Researcher: What surface of the target does this minibinder cover?

Modeller: It covers a cleft in peptide deformylase from Bacillota, lined by helices, strands and loops. The structures and changes in binding discussed here all come from prediction, not experiment.

Researcher: The target sequence is: MAVREIIVDGDDRLRKKARPVDNIADPKIQQIVDDMIDTLYATGNGVGLAAVQVGILKRIFVIDLQDGKGLKVYINPEIIDRQGSQCNQEGCLSLPGFWGEVIRPAKVTVRAFDRNGKQFEQTATGLGAICISHETDHLNGILFKDLVISEEEAARFKQK

The starting binder, 86 residues long, is: QINLNPEDIANPDPIEAARSVFRALGADMAYARIALLEPNYAEVEAVRADGSVSVLAELLREDDGRWLLAGYERDGEYFLVRKVQI

Modelled complex:
């Protein structure tokens, strides 16, 4: 178990498309998951981390919303449904000091495998939907700064 | 979205922290109730006289025992208040 360096914007790996995990039981994959968990918690305030942010181009992310429901591992995730919209401020561990308003689905359904290779589906709203959308974008080389809208646009959205 | 000073709403009692949020939002509220209470996370609802939920507040407990607003839902729309690193 090790804390890994979080790579920051400017590193080309953040723009690459991550590859699926072929063998979830592989000890190397399990070590990556353990290290990602240690790395997330070492930040103190991070609520999500994608494998690409520690330089590993595999379709893995972890989320702990710090809502008492614990940490969740997502392997080979796919968002299979998106409903509604919400507009909220995001930050990213790979863009330190940068904050911006982003429009996300209000509700998402994600299909993924847990670290034991069991498939699951999860429907999330609010912060959960934000985090799942944000982390999924990382796996496709998309940074939230690509999606930031102006403060004026965000204010107009929130008036509705 | 409202300007909330976290120190102005912070309270060792999560329902009192939520009441401060509801007052700042001008929520239509006959009473407040705790909908979920975990050691460090709470959801509190402002309930209208007709029994419908006006606002749901999400609260996190700080190391010093005070509860702070993390986010809220109003009229089907979610508003994130805490800054989050994703």
């Amino acid at each position: 178990m090790a804390v890994r360096e979080i790579i920051v914007d400017g590193d080309d790996r953040l723009r690459k498309k991550a590859r699926p995990v072929d063998n979830i039981a592989d000890p190397k994959i399990q070590q990556i998951v353990d290290d990602m968990i240690d790395t997330l918690y070492a930040t103190g305030n991070g609520v999500g981390l994608a494998a690409v942010q520690v330089g590993i181009l595999k379709r893995i992310f972890v989320i702990d919303l710090q809502d008492g429901k614990g940490l969740k591992v997502y392997i080979n995730p796919e968002i299979i449904d998106r409903q509604g919209s919400q507009c909220n401020q995001e930050g990213c561990l790979s863009l330190p000091g940068f904050w911006g308003e982003v429009i996300r689905p209000a509700k998402v359904t994600v299909r993924a495998f847990d670290r034991n290779g069991k498939q699951f589906e999860q429907t999330a709203t609010g912060l959960g939907a934000i985090c799942i959308s944000h982390e999924t974008d990382h796996l496709n080389g998309i940074l939230f700064k690509d999606l930031v809208i102006s403060e004026e646009e965000a204010a107009r959205f929130k008036q509705k | 979205q409202i300007n909330l000073n976290p120190e102005d709403i912070a309270n060792p009692d999560p329902i009192e922290a939520a009441r401060s949020v509801f007052r700042a939002l001008g929520a239509d509220m006959a009473y407040a109730r705790i909908a979920l209470l975990e050691p460090n996370y709470a959801e509190v609802e402002a309930v209208r006289a007709d029994g419908s939920v006006s606002v749901l507040a999400e609260l996190l407990r700080e190391d010093d025992g005070r509860w702070l607003l993390a986010g809220y839902e109003r009229d089907g729309e979610y508003f994130l208040v805490r800054k989050v690193q994703i």

Call the best design so far the template. What does Lys83→Leu do in the binder's C-terminal loop?

Modeller: The calculation disfavors it. Leucine lies against target Trp99 just as lysine does, so the contacts don't explain the loss.

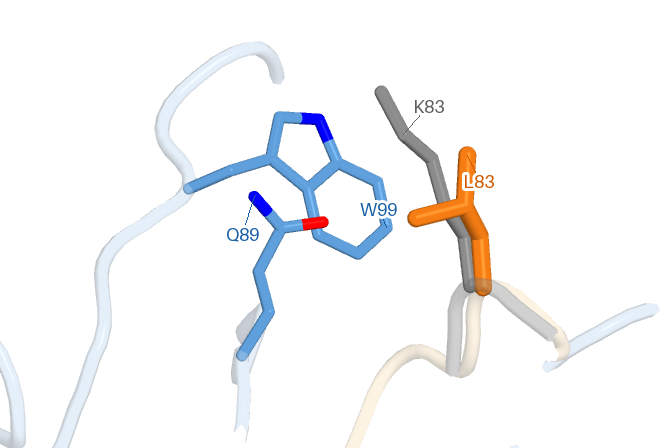
Binder Lys83→Leu near target Gln89 and Trp99, with the old side chain gray, the new one orange and target residues blue. Dashes in these pictures mark polar contacts in a single prediction; the text counts only contacts that most of the models share.

Researcher: What about Tyr78→Asn in the fifth strand, with Ile86→Asn at the C-terminus?

Modeller: That mutant is strongly disfavored. In the template, Tyr78 makes a backbone hydrogen bond to target Asn88 and covers Gly126, Leu127 and Ile130. Binder Ile86 nestles among target Glu90, Cys131, His134 and Glu135. With both asparagines, the binder cannot be placed reliably. Lost nonpolar packing is a plausible cause, but this pair cannot apportion the blame.

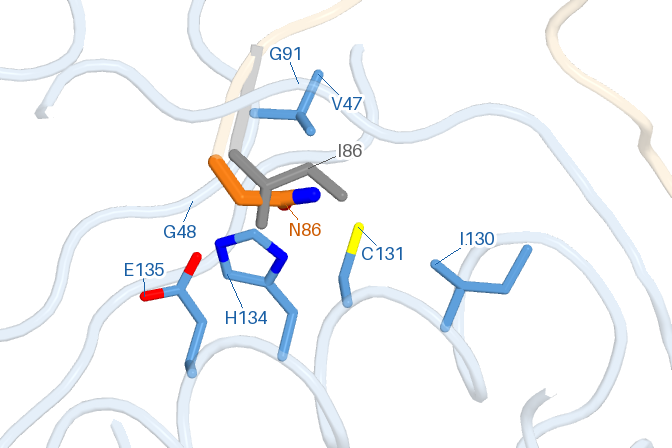
Binder Ile86→Asn with target Val47, Gly91, Cys131, His134 and Glu135.

Researcher: And Leu80→Asp, in the fifth strand?

Modeller: It is heavily disfavored. Leucine rests on target Asn88 and Leu127, and its backbone hydrogen-bonds to Asn88. The mutant's position is uncertain, perhaps because a carboxylate is costly to bury beside a hydrocarbon side chain.

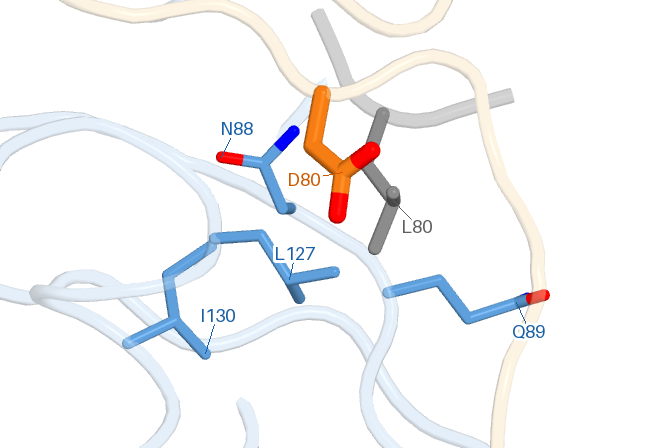
Binder Leu80→Asp with target Asn88, Gln89, Leu127 and Ile130.

Researcher: How does Lys83→Ala fare?

Modeller: The calculation disfavors it by a wide margin. Alanine still touches target Trp99, but neighboring binder Val84 loses its backbone hydrogen bond with target Gly91. Since leucine also falls short, lysine's reach or charge may help seat this loop.

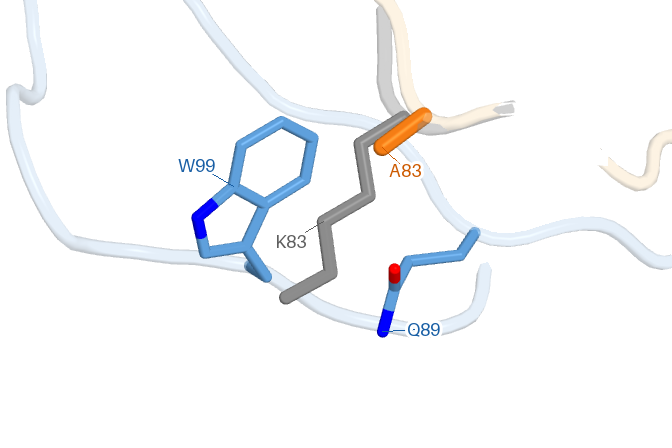
Binder Lys83→Ala beside target Gln89 and Trp99.

Researcher: What happens with Phe79→Tyr, in the fifth strand?

Modeller: The result is essentially neutral. Either ring only grazes target Asn88, so the added hydroxyl seems to have little to engage. The template keeps phenylalanine.

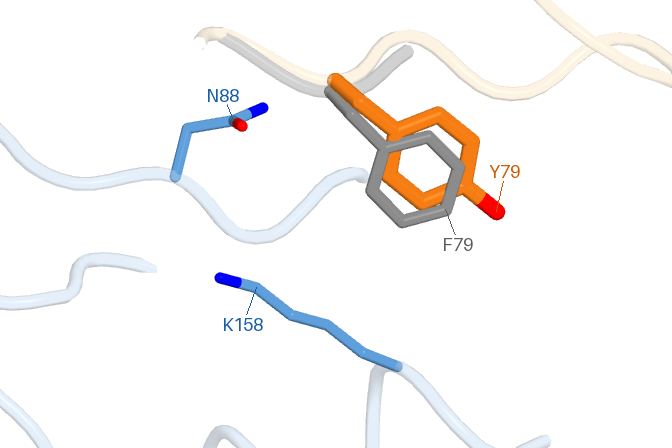
Binder Phe79→Tyr with target Asn88 and Lys158.

Researcher: And Glu77→Leu in that strand, with Gln85→Ile in the terminal loop?

Modeller: The pair is neither favored nor disfavored, and is not kept. Glu77 brushes target Lys158 and Lys160, whereas leucine finds no lasting partner. Ile85 retains glutamine's backbone hydrogen bond with target Val47 and its packing against Leu93 and Trp99, and adds Cys92. A nonpolar side chain appears tolerable there, although the changes could offset each other.

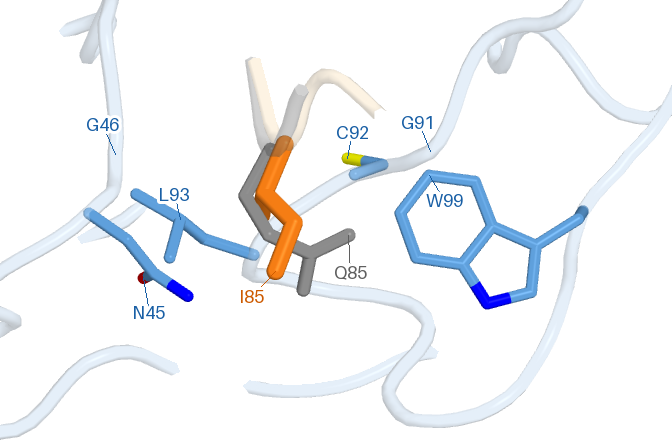
Binder Gln85→Ile with target Cys92, Leu93 and Trp99.

Researcher: What about Tyr78→Val together with Leu80→Val?

Modeller: This combination is sharply disfavored. Both original side chains lean on target Leu127, and with the valines no dependable arrangement emerges. Valine suits strands and is nonpolar, but may be too short to cover this patch. Neither change is isolated here.

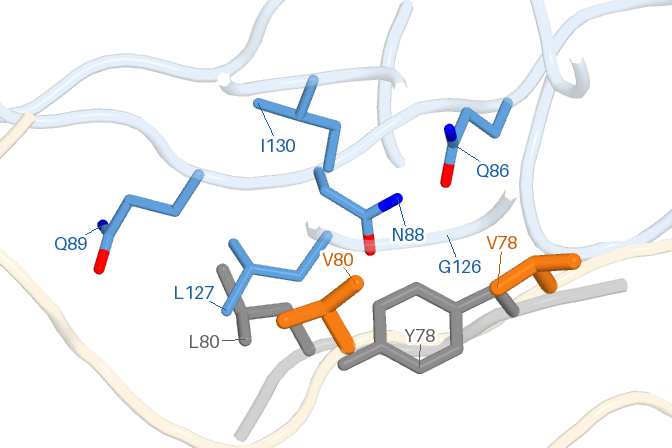
Binder Tyr78→Val and Leu80→Val with target Asn88, Gly126, Leu127 and Ile130.

Researcher: And Phe79→Tyr combined with Leu80→Asp?

Modeller: The calculation strongly disfavors them. Leucine's packing on target Asn88 and Leu127 gives way to an uncertain placement. Aspartate is the likely cause, since it is very costly alone while the tyrosine alone is neutral.

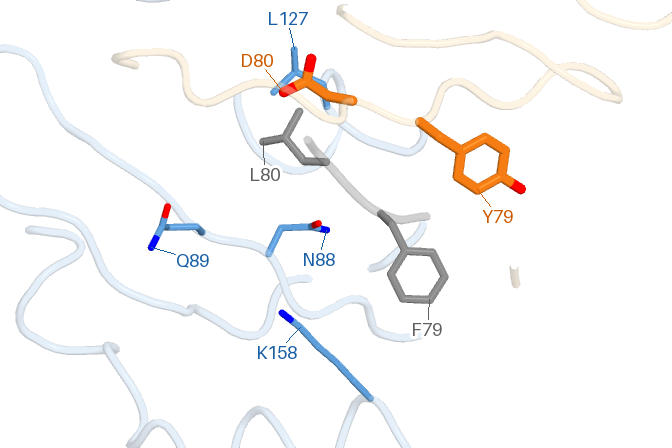
Binder Leu80→Asp and Phe79→Tyr with target Asn88, Gln89, Leu127 and Lys158.

Researcher: What does Gln85→Ser do?

Modeller: Serine is disfavored. It keeps the backbone bond with target Val47 and the contact with Leu93, but no longer reaches Trp99. Glutamine and isoleucine both meet that ring, suggesting that size matters more than polarity here.

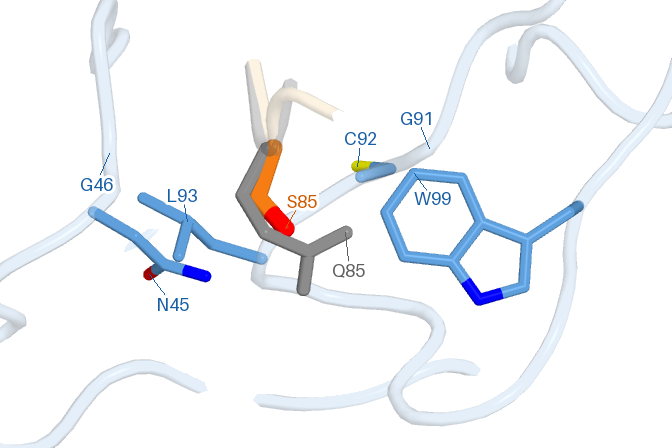
Binder Gln85→Ser with target Cys92, Leu93 and Trp99.

Researcher: How about Ile86→Trp?

Modeller: That mutant is disfavored. Tryptophan keeps isoleucine's packing partners and adds target Val47, Gly91, Leu127 and Ile130, while binder Gln85 gains contact with target Gly91 and Cys92. However, a hydrogen bond from the terminal backbone switches from target His134 to Gln53, and binder Val84 loses its bond with target Gly91. The bulky ring may win contacts at the expense of backbone alignment.

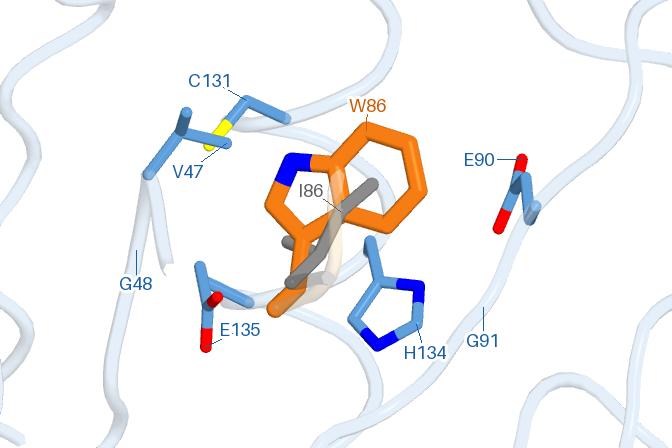
Binder Ile86→Trp with target Val47, Glu90, Gly91, Cys131 and His134.

Researcher: And Ile86→Asn by itself?

Modeller: It is disfavored by a large margin. Isoleucine sits in the pocket with its backbone bonded to target Gly91, Leu93 and His134, whereas asparagine leaves no trustworthy binding geometry. The residues are similar in size, which points to polarity as the problem. This change could suffice to explain the earlier double asparagine result.

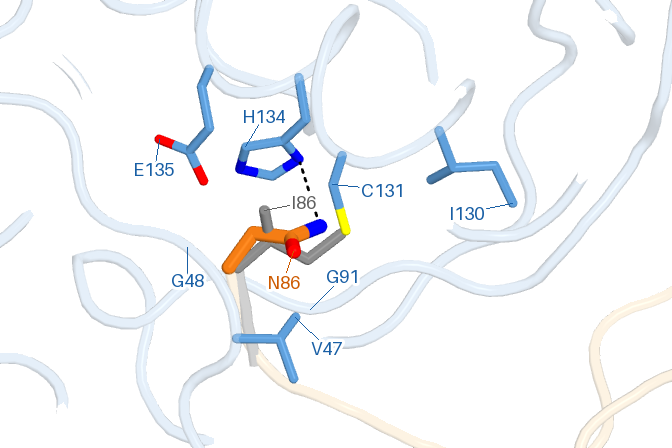
Binder Ile86→Asn with target Gly91, Ile130, Cys131, His134 and Glu135.

Researcher: What about Gly71→Ala, in the fourth strand?

Modeller: The calculation favors it, and this mutant becomes the template. Neither residue has a persistent target contact, so the interface offers no explanation. Alanine restricts the backbone more than glycine and might steady the strand.

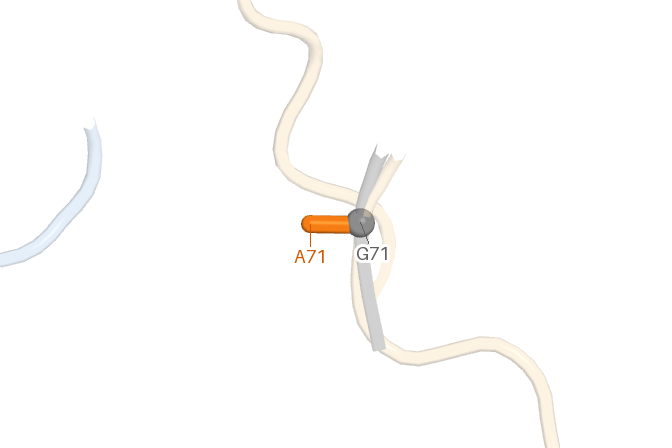
Binder Gly71→Ala, with no target residue near enough to draw.

Researcher: And Ile2→Pro with Ile9→Tyr, at loop positions near the N-terminus?

Modeller: Together they are favored, and both join Ala71 in the template. Neither position consistently touches the target before or after, and binder Gln1 loses its hydrogen bond to target Lys158. The contacts don't account for the gain, and neither change can be credited alone.

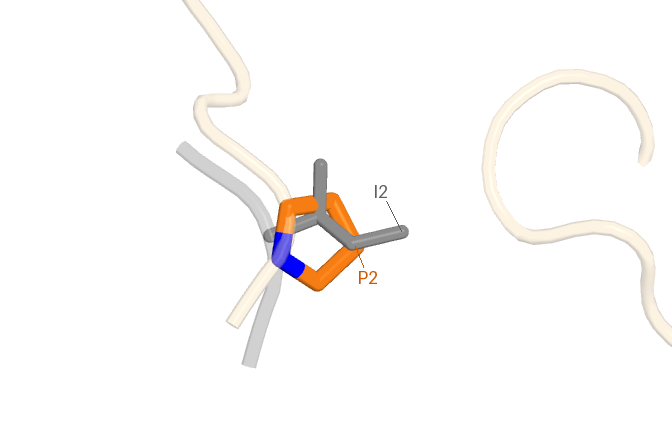
Binder Ile2→Pro, with no target residue within drawing range.

Researcher: What does Leu80→Asp do on this template?

Modeller: It is again strongly disfavored, so leucine stays. Without its packing against target Asn88 and Leu127, the binder's placement becomes doubtful. The gains elsewhere apparently cannot compensate for a charge here.

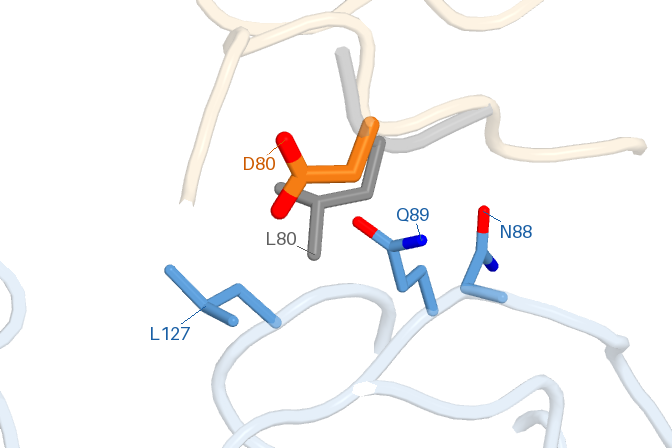
Binder Leu80→Asp, overlaid on the earlier design's pose, with target Asn88, Gln89 and Leu127.

Researcher: How does Leu36→Arg fare, in the first strand?

Modeller: Arginine is favored and enters the template. Leucine has no regular partner on the target, while arginine hydrogen-bonds to the backbone of target Asp67. It also comes near the positive charge of target Lys69, but the new bond plausibly outweighs that repulsion.

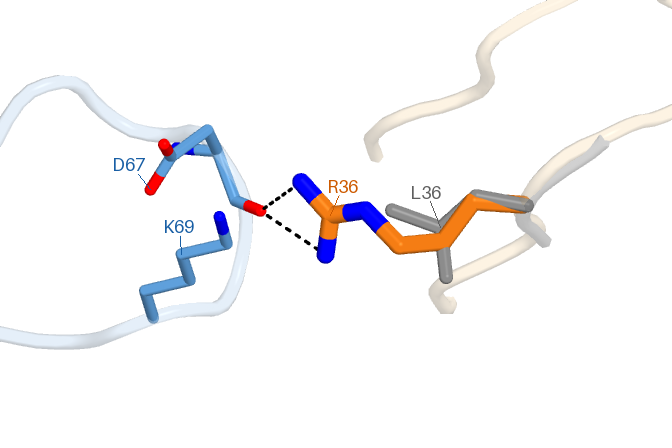
Binder Leu36→Arg with target Asp67 and Lys69.

Researcher: Which design is best overall?

Modeller: The one carrying Ile2→Pro, Ile9→Tyr, Leu36→Arg and Gly71→Ala. It is strongly favored over the start, and its interface is predicted with confidence. Its sequence is: QPNLNPEDYANPDPIEAARSVFRALGADMAYARIARLEPNYAEVEAVRADGSVSVLAELLREDDGRWLLAAYERDGEYFLVRKVQI

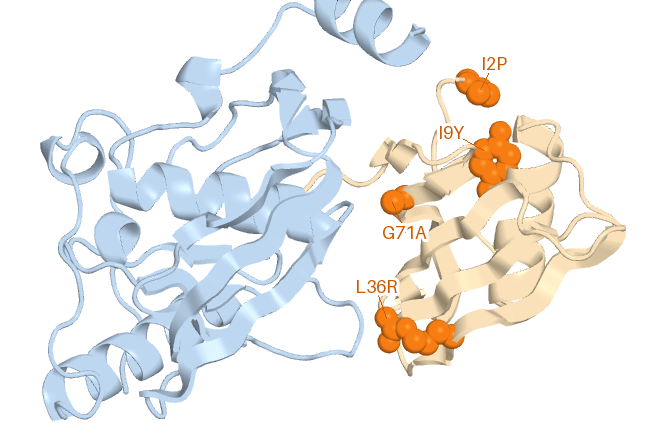
The whole final complex, with the target pale blue, the binder pale orange and side chains that differ from the start as orange spheres.

Researcher: So what does this target want from a binder?

Modeller: The predictions favor a C-terminal tail whose backbone, from Val84 to Ile86, pairs with target Val47, Gly91 and Leu93. Binder position 86 does best with a medium-sized nonpolar side chain, isoleucine. Position 85 seems to need enough bulk to reach target Trp99, and position 83 prefers lysine to leucine or alanine.

In the binder's fifth strand, the predictions favor keeping Tyr78 and Leu80, large side chains that cover target Leu127 while their backbones bond to target Asn88. They also favor a long hydrogen-bond donor at binder position 36 and, away from the interface, Ala71 and the Pro2 and Tyr9 pair.

They disfavor aspartate at binder position 80, shortening 78 and 80 together, serine at 85, and a polar or oversized residue at 86, even one that touches more of the target.